Side-chain replacements in a minibinder against a putative transcriptional regulator

The target is a putative transcriptional regulator from Hyphomicrobiales.

Target sequence: MSLTIGELSRQAQVKVPTIRYYEQIGLLAEPTRTEGQQRRYDVGDVRRLNFIRHARELGFEVEAIRQLLDLTGAPDRACGEVHEITKAHLDEVNDKIARLTALRDELEAMVACDHRKISECRIIEVLADHGQCRHDRH

Starting binder sequence: SRAMREIMAILAEAFRRYDGNQDAIFEFFTEQMKKLVRSKNRAEKKEVIRKAKNLLGMDDEDVRKMLRELKALD

Predicted complex (target, then binder):
Amino acid sequence: MSLTIGELSRQAQVKVPTIRYYEQIGLLAEPTRTEGQQRRYDVGDVRRLNFIRHARELGFEVEAIRQLLDLTGAPDRACGEVHEITKAHLDEVNDKIARLTALRDELEAMVACDHRKISECRIIEVLADHGQCRHDRH
Amino acid sequence: SRAMREIMAILAEAFRRYDGNQDAIFEFFTEQMKKLVRSKNRAEKKEVIRKAKNLLGMDDEDVRKMLRELKALD
Repeated sequence: MSLTIGELSRQAQVKVPTIRYYEQIGLLAEPTRTEGQQRRYDVGDVRRLNFIRHARELGFEVEAIRQLLDLTGAPDRACGEVHEITKAHLDEVNDKIARLTALRDELEAMVACDHRKISECRIIEVLADHGQCRHDRH
Repeated sequence: SRAMREIMAILAEAFRRYDGNQDAIFEFFTEQMKKLVRSKNRAEKKEVIRKAKNLLGMDDEDVRKMLRELKALD
């Protein structure tokens, strides 16, 4: 199926200038052009942009994404470098999960507060004292 | 061309500043394109707009809005 850049943008949820930038830096292949010089894309481009978008949402840097994409095309390259890049991003993702988990726990405690005043709920103290994001021992 | 190089430089700068935030990238790109167009004489303005249209296409509503705003500058 053949897509215009606007259709690709809508399907992949990536803005048109961002798609063009990814083409400039080689993250996305140059598209086929019609006789009218319109760029045409296919389902492979949608899948690749979805991968890039999700990786960015998970906190991968553009250069790490390039390296991961290169590896999917060359499975016999040096695995040690892949592991180090992926491990660094895994650590960043785990840290984000821990922070979001702590926030979720505090919000759950607030929901359980029986409609008391917010000043009596623990979440206000935790947000005000951000330096103590780690839970105190019980 | 010079116009295309200037447009691509703006796009690269938008990414350098706002990587990871597509809305901010688009907003910065739009504002910098307006500044570029304002700095040009009438013939150069038409060439910049033509190159931006070729780069971005006309089938996205946000792009069409930006191009209309560029054409409306003096």

All structures and effects on binding described here are computed, not measured in an experiment.

Round 1. What do Asp19Trp and Gln22His do to the starting binder? Prediction: It becomes far less likely to bind. The binder's loop residue Asp19 forms a salt bridge with target Arg56, while Gln22 in helix 2 hydrogen-bonds to the target backbone at Gln13 and Lys15. Tryptophan has no charge, and histidine may not reproduce glutamine's reach. The model cannot place the variant reliably, so these reasons are inferences. The start remains the running best.

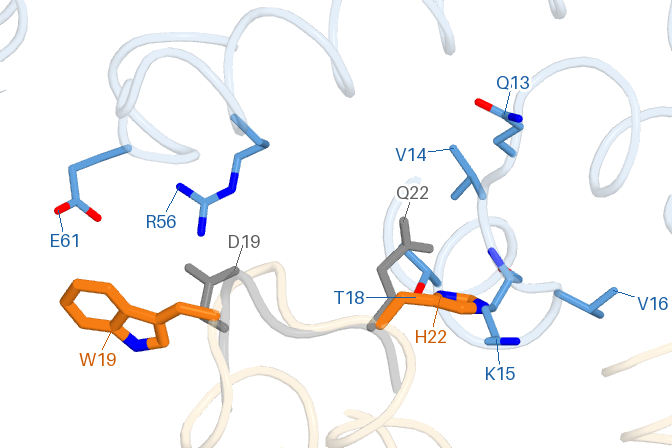
Asp19Trp and Gln22His are laid onto the starting pose near target Gln13, Lys15 and Arg56, with old side chains gray, new ones orange and target residues blue. Each close-up shows one of several predicted models, with close polar atoms joined by dashes; the discussion ignores those that don't recur across predictions.

Round 2. How does the binder fare with Leu56Met and Asp59Leu? Prediction: Binding is much less likely, and neither replacement is kept. Leu56 in helix 3 rests against target Val16 and Pro17, and loop residue Asp59 hydrogen-bonds to target Thr4, Gly6 and Arg10. Methionine is hydrophobic but more flexible than leucine, and Leu59 brings a nonpolar group to a polar spot. With no dependable structure, either could be responsible.

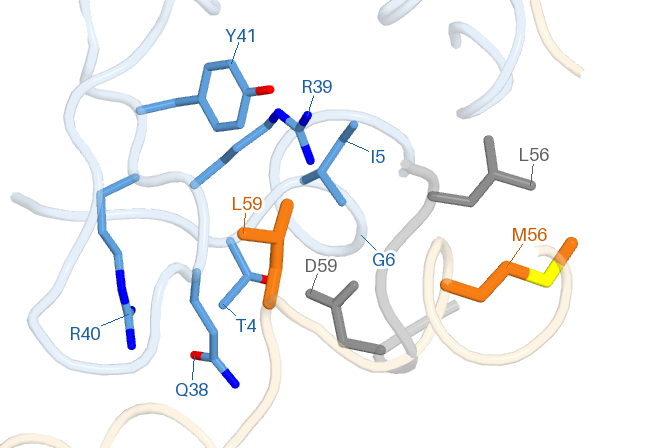
Leu56Met and Asp59Leu are overlaid on the starting pose, with target Thr4, Gly6 and Arg39.

Round 3. What follows from Gln22Leu with Asn54Glu? Prediction: The model finds this binder far less likely to bind and gives it no settled position. Leucine cannot make Gln22's side-chain hydrogen bonds, a plausible cost. Asn54 in helix 3 bonds to target Arg39 through its backbone, which glutamate also has, so that contact explains little. The running best stands.

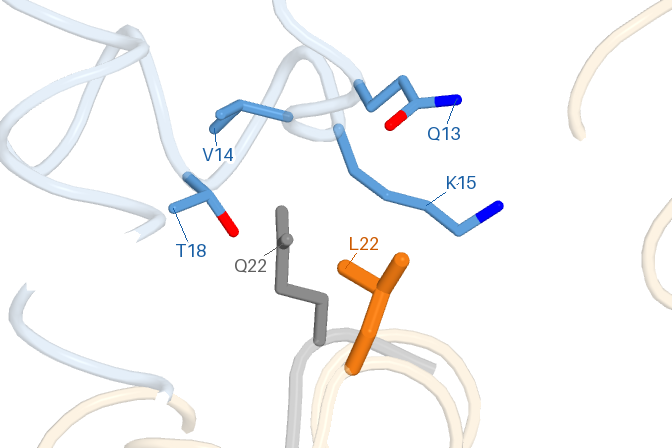
Gln22Leu is superimposed on the starting pose beside target Gln13, Val14 and Lys15.

Round 4. Do Asp19Pro and Val63Leu change the binder's prospects? Prediction: They make binding far less likely and are dropped. Proline removes the salt bridge to target Arg56 and restricts the loop's backbone. Val63 in helix 4 touches target Val16, where a longer leucine might fit poorly. The new arrangement is too uncertain to separate these possibilities.

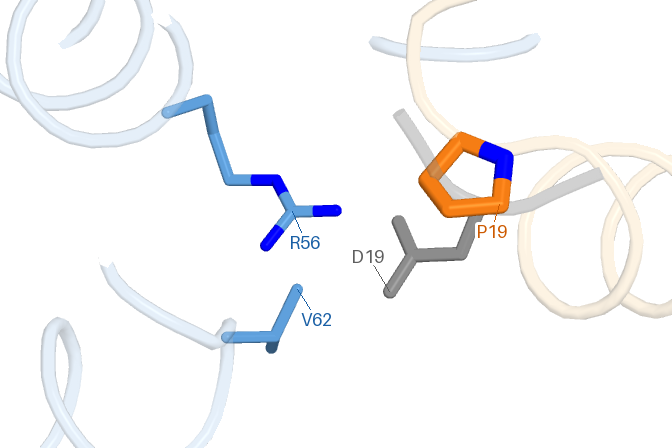
Asp19Pro is laid onto the starting pose near target Arg56 and Val62.

Round 5. What happens with Asp19Lys and Leu55Gln? Prediction: The binder is less likely to bind, so the start is retained. Lysine could suit nearby target Glu61, but it faces target Arg56 with a like charge. Leu55 in helix 3 lies against target Arg20, and its backbone bonds to that arginine and Arg39. Polar glutamine may cover the hydrocarbon stretch of Arg20 less well, though its contacts are unresolved.

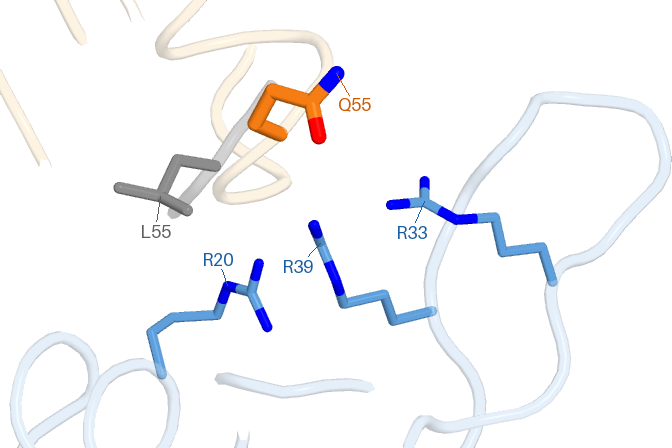
Leu55Gln is overlaid on the starting pose with target Arg20, Arg33 and Arg39.

Round 6. Where do Phe26Asp and Asn54Glu leave the binder? Prediction: It is much less likely to bind, and the pair is set aside. Phe26 in helix 2 packs against target Pro17, a favorable pairing of aromatic ring and proline. A small, charged aspartate probably gives that up. No reliable complex emerges, and Asn54Glu again has a companion that obscures its own effect.

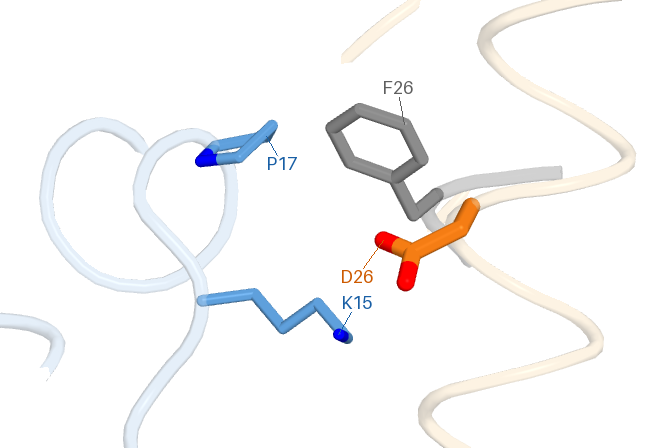
Phe26Asp is superimposed on the starting pose beside target Lys15 and Pro17.

Round 7. What is the effect of Asp23Ser with Leu56Ile? Prediction: Binding becomes far less likely, leaving the running best unchanged. Binder Asp23 in helix 2 forms a salt bridge with target Lys15, which neutral serine cannot do. Isoleucine branches closer to the backbone than leucine and may sit differently on target Val16 and Pro17. The model offers no trustworthy placement to check this.

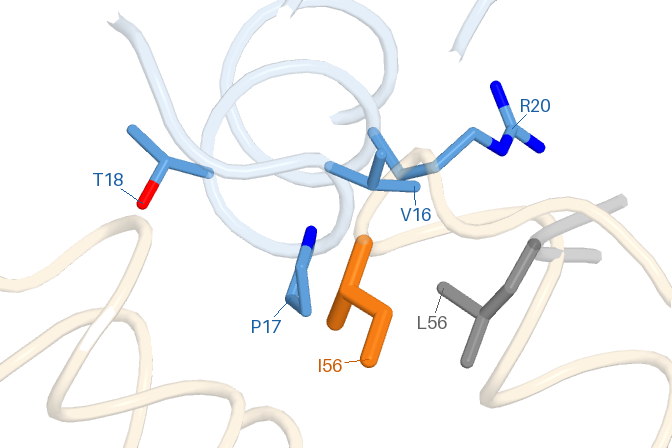
Leu56Ile is laid onto the starting pose near target Val16, Pro17 and Arg20.

Round 8. How does the binder respond to Asp19Gly and Phe29Pro? Prediction: It is far less likely to bind, and the variant is discarded. Glycine removes the acidic partner of target Arg56 with nothing to take its place. Binder Phe29 only grazes target Pro17, but proline there could disrupt helix 2. The bound position is uncertain, and neither replacement can be blamed alone.

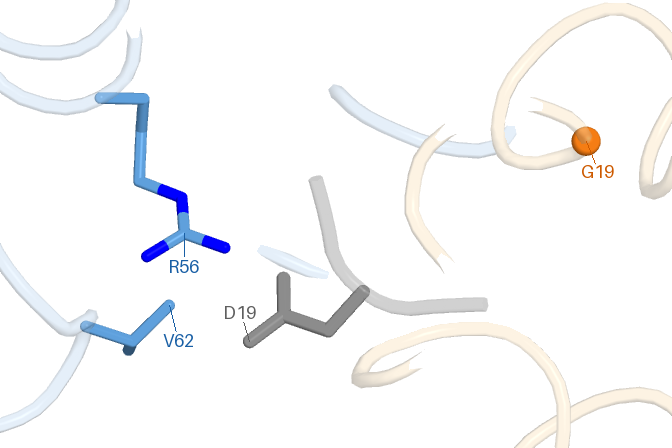
Asp19Gly is overlaid on the starting pose with target Arg56 and Val62.

Round 9. What comes of Gly20Trp and Leu55His? Prediction: The result is much less likely to bind and is not carried forward. Binder Gly20 makes only glancing contact with target Arg56, and bulky tryptophan may strain or crowd its loop. Histidine offers target Arg20 a more polar surface than leucine does. Both ideas are tentative, since the model does not settle on a complex.

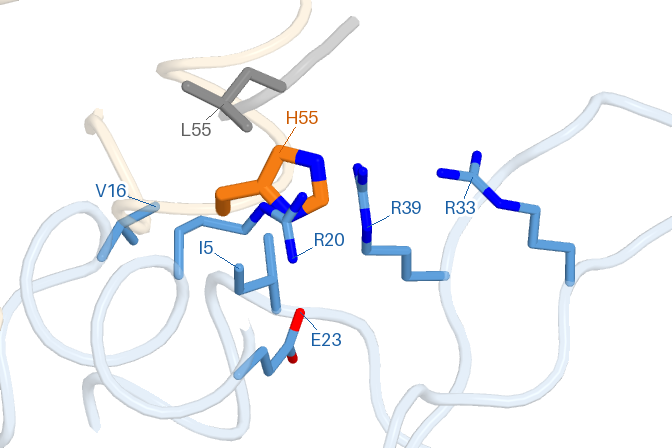
Leu55His is superimposed on the starting pose near target Arg20, Glu23 and Arg39.

Round 10. How do Gln22Ile and Asp59Tyr compare with the running best? Prediction: They leave the binder far less likely to bind, with no clear docking position, and are dropped. Like leucine, isoleucine at position 22 has no side-chain group to bond with the target backbone. Tyrosine puts a large ring where Asp59 sits against target Thr4, which may add crowding.

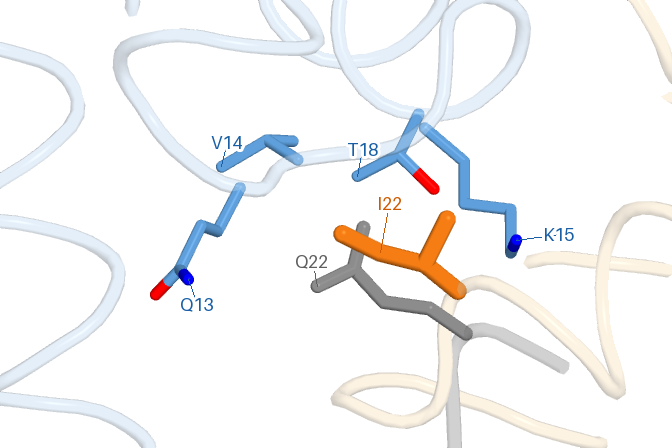
Gln22Ile is laid onto the starting pose beside target Gln13, Val14 and Lys15.

Round 11. What if the binder's helix 1 carries Leu11Tyr and Phe15Arg? Prediction: Binding is less likely, and the start stays ahead. Leu11 contacts target Pro17 and Tyr21, while Phe15 lies against target Thr18, Tyr21 and Tyr22. Tyrosine may be too large for leucine's space, and arginine may be repelled by target Arg56. The new contacts cannot be assigned with confidence.

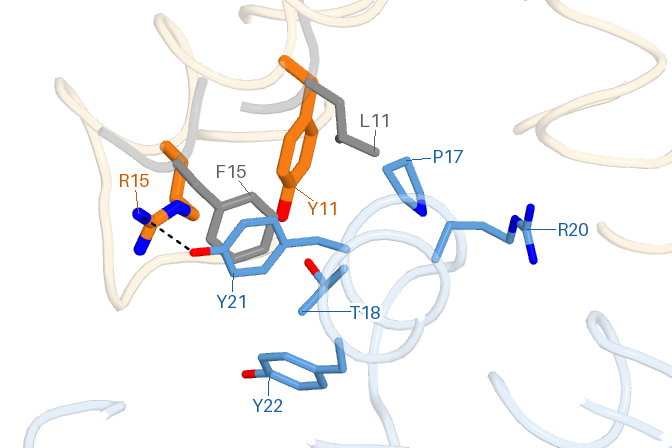
Leu11Tyr and Phe15Arg are shown with target Pro17, Thr18, Tyr21 and Tyr22.

Round 12. What does the model make of Leu56Phe with Asp60Glu? Prediction: It rates the binder less likely to bind, so neither is kept. Binder Leu56 and loop residue Asp60 both touch target Val16. Each replacement preserves the general chemistry but adds size, so crowding around that valine is possible, although no dependable structure shows it.

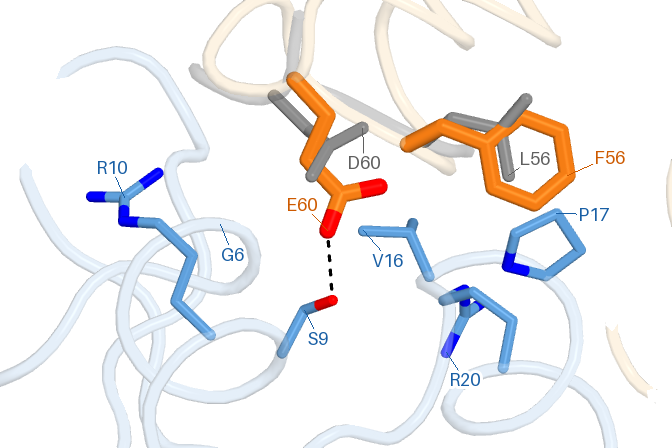
Leu56Phe and Asp60Glu appear with target Arg10, Val16, Pro17 and Arg20.

Round 13. Do Asp19Arg and Leu55Ile shift the outcome? Prediction: The binder becomes less likely to bind, and the running best holds. Arginine reverses the charge facing target Arg56, and isoleucine reshapes the surface offered to target Arg20. The variant's placement is unclear, and the contacts do not explain why the pairs with a positive residue at position 19 lose less than those in rounds 1, 4 and 8.

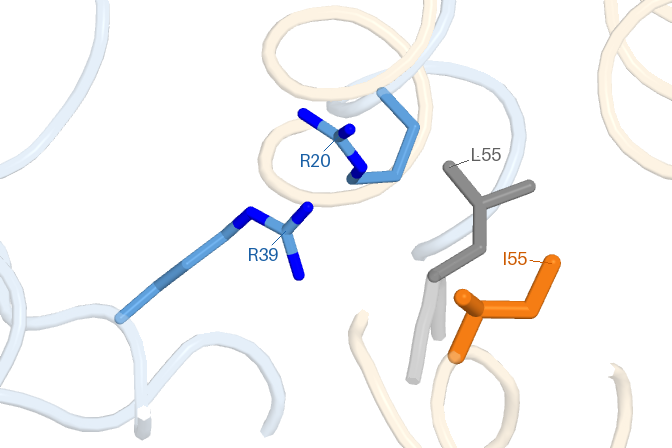
Leu55Ile is overlaid on the starting pose with target Arg20 and Arg39.

Round 14. What happens with Phe15His and Leu55Phe? Prediction: The binder is far more likely to bind and becomes the running best. Phe55 keeps the backbone hydrogen bonds to target Arg20 and Arg39, still packs against Arg20, and now reaches target Gln24. His15 stays against target Thr18 and Tyr21 but leaves Tyr22, while binder Asp59 loses its hydrogen bonds to target Thr4 and Gly6. The broader packing of Phe55, whose flat ring suits an arginine neighbor, may explain the gain, but neither replacement is tested alone.

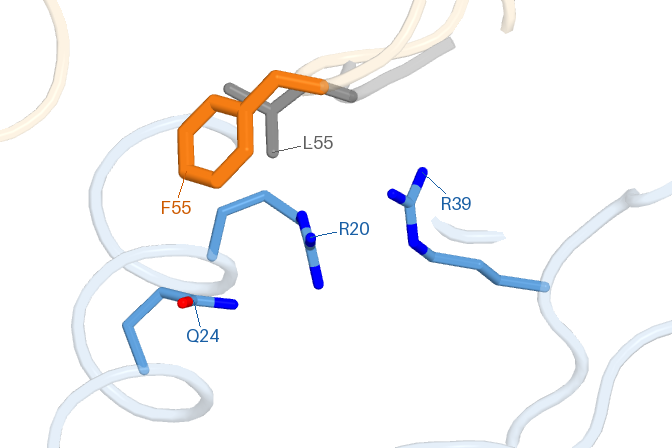
Leu55Phe is shown with target Arg20, Gln24 and Arg39.

Round 15. How does this running best fare with Leu56His and Asp59Thr? Prediction: Binding is much less likely, so the round 14 design stays. Histidine brings polar atoms to the nonpolar patch at target Val16 and Pro17, a likely mismatch. Threonine removes the charge from binder Asp59, which rests against target Thr4. Without a reliable complex, their shares of the loss are unknown.

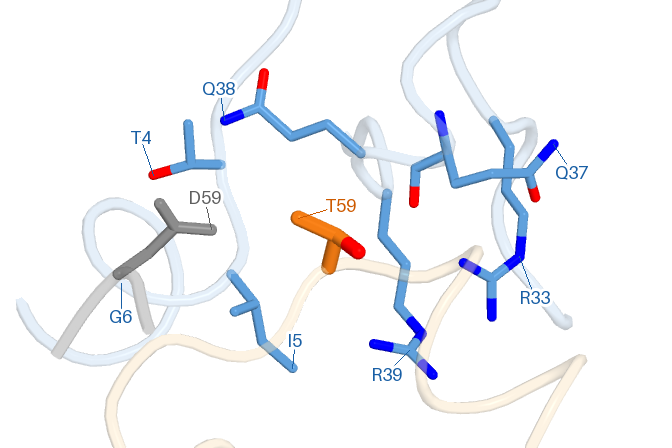
Asp59Thr is laid onto the round 14 pose near target Thr4, Gln38 and Arg39.

Round 16. What follows from His15Glu with Asp19Gly? Prediction: The binder is more likely to bind, and both replacements enter the running best. Glu15 gives up histidine's contact with target Thr18 but packs against target Tyr21 and Tyr22 and hydrogen-bonds to Tyr22. It also engages target Arg56 through a salt bridge and a backbone hydrogen bond. Gly19 hardly meets Arg56, and the like-charge pairing with target Glu61 is gone. Elsewhere, binder Ala12 gains contact with target Tyr21, binder Gln22 trades its bond to target Gln13 for one to Thr18, and the backbone bonds to target Arg39 disappear. Glu15 seems to take over Asp19's role, which could explain why glycine is tolerated here, though round 8 also differs in carrying Phe29Pro.

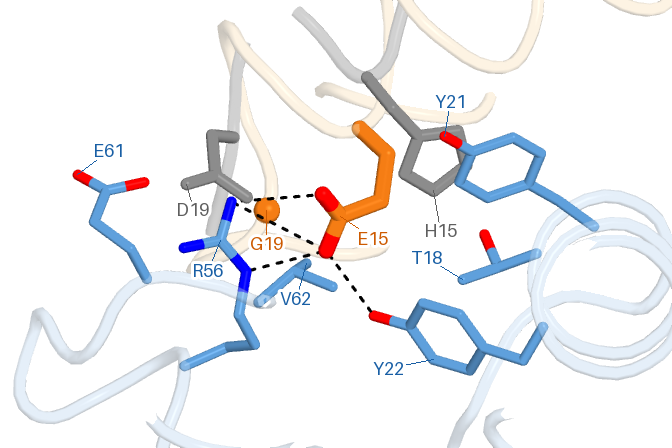
His15Glu and Asp19Gly appear with target Tyr21, Tyr22, Arg56 and Glu61.

Round 17. What do Glu15Asn and Gln22Leu do to the running best? Prediction: They make it far less likely to bind and are not kept. Asparagine is shorter than glutamate and cannot form the salt bridge to target Arg56. Leucine cannot supply Gln22's hydrogen bonds to target Thr18 and the Lys15 backbone. Either loss could matter, and the model finds no convincing placement.

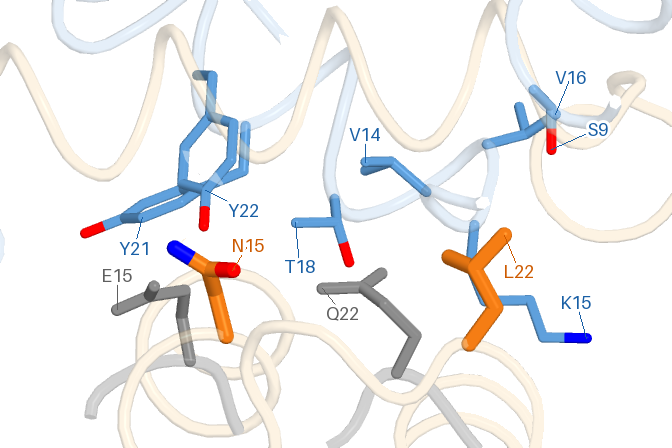
Glu15Asn and Gln22Leu are overlaid on the round 16 pose with target Lys15, Thr18, Tyr21 and Tyr22.

The overall best is the round 16 design, which differs from the start by Phe15Glu, Asp19Gly and Leu55Phe. By the model, it is far more likely to bind than the start, and its interface is predicted with confidence.

Final binder sequence: SRAMREIMAILAEAERRYGGNQDAIFEFFTEQMKKLVRSKNRAEKKEVIRKAKNFLGMDDEDVRKMLRELKALD

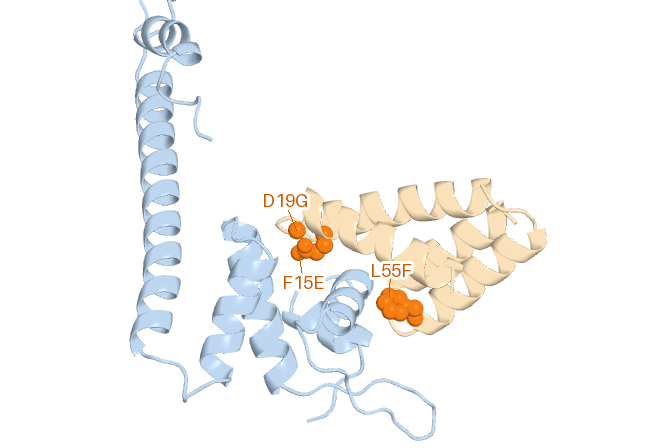
The whole final complex is shown with the target pale blue, the binder pale orange and the side chains that differ from the start as orange spheres.

The predictions favor a binder that covers target Val16, Pro17 and Tyr21 with nonpolar side chains. Binder Met8, Leu11 and Ala12 meet Tyr21; Leu11, Phe26, Phe29 and Leu56 surround Pro17; and Leu56 and Val63, joined by Asp60, lie against Val16. At binder position 55, the favored designs carry a phenylalanine spanning target Arg20 and Gln24.

Around that packing, the predictions favor matched polar groups. Target Arg56 appears to want an acidic partner, supplied in the best design by Glu15 with glycine at position 19. Binder Asp23 and Asp62 pair with target Lys15, and binder Gln22 offers an amide to target Thr18 and the neighboring backbone.

The predictions argue against leaving target Arg56 or Lys15 short of acidic partners, replacing binder Gln22 or Leu56 even with similar residues, putting a charge against target Pro17, or introducing proline into binder helix 2. Because every round combines replacements, these preferences are inferred from pairs and are not established for any single position.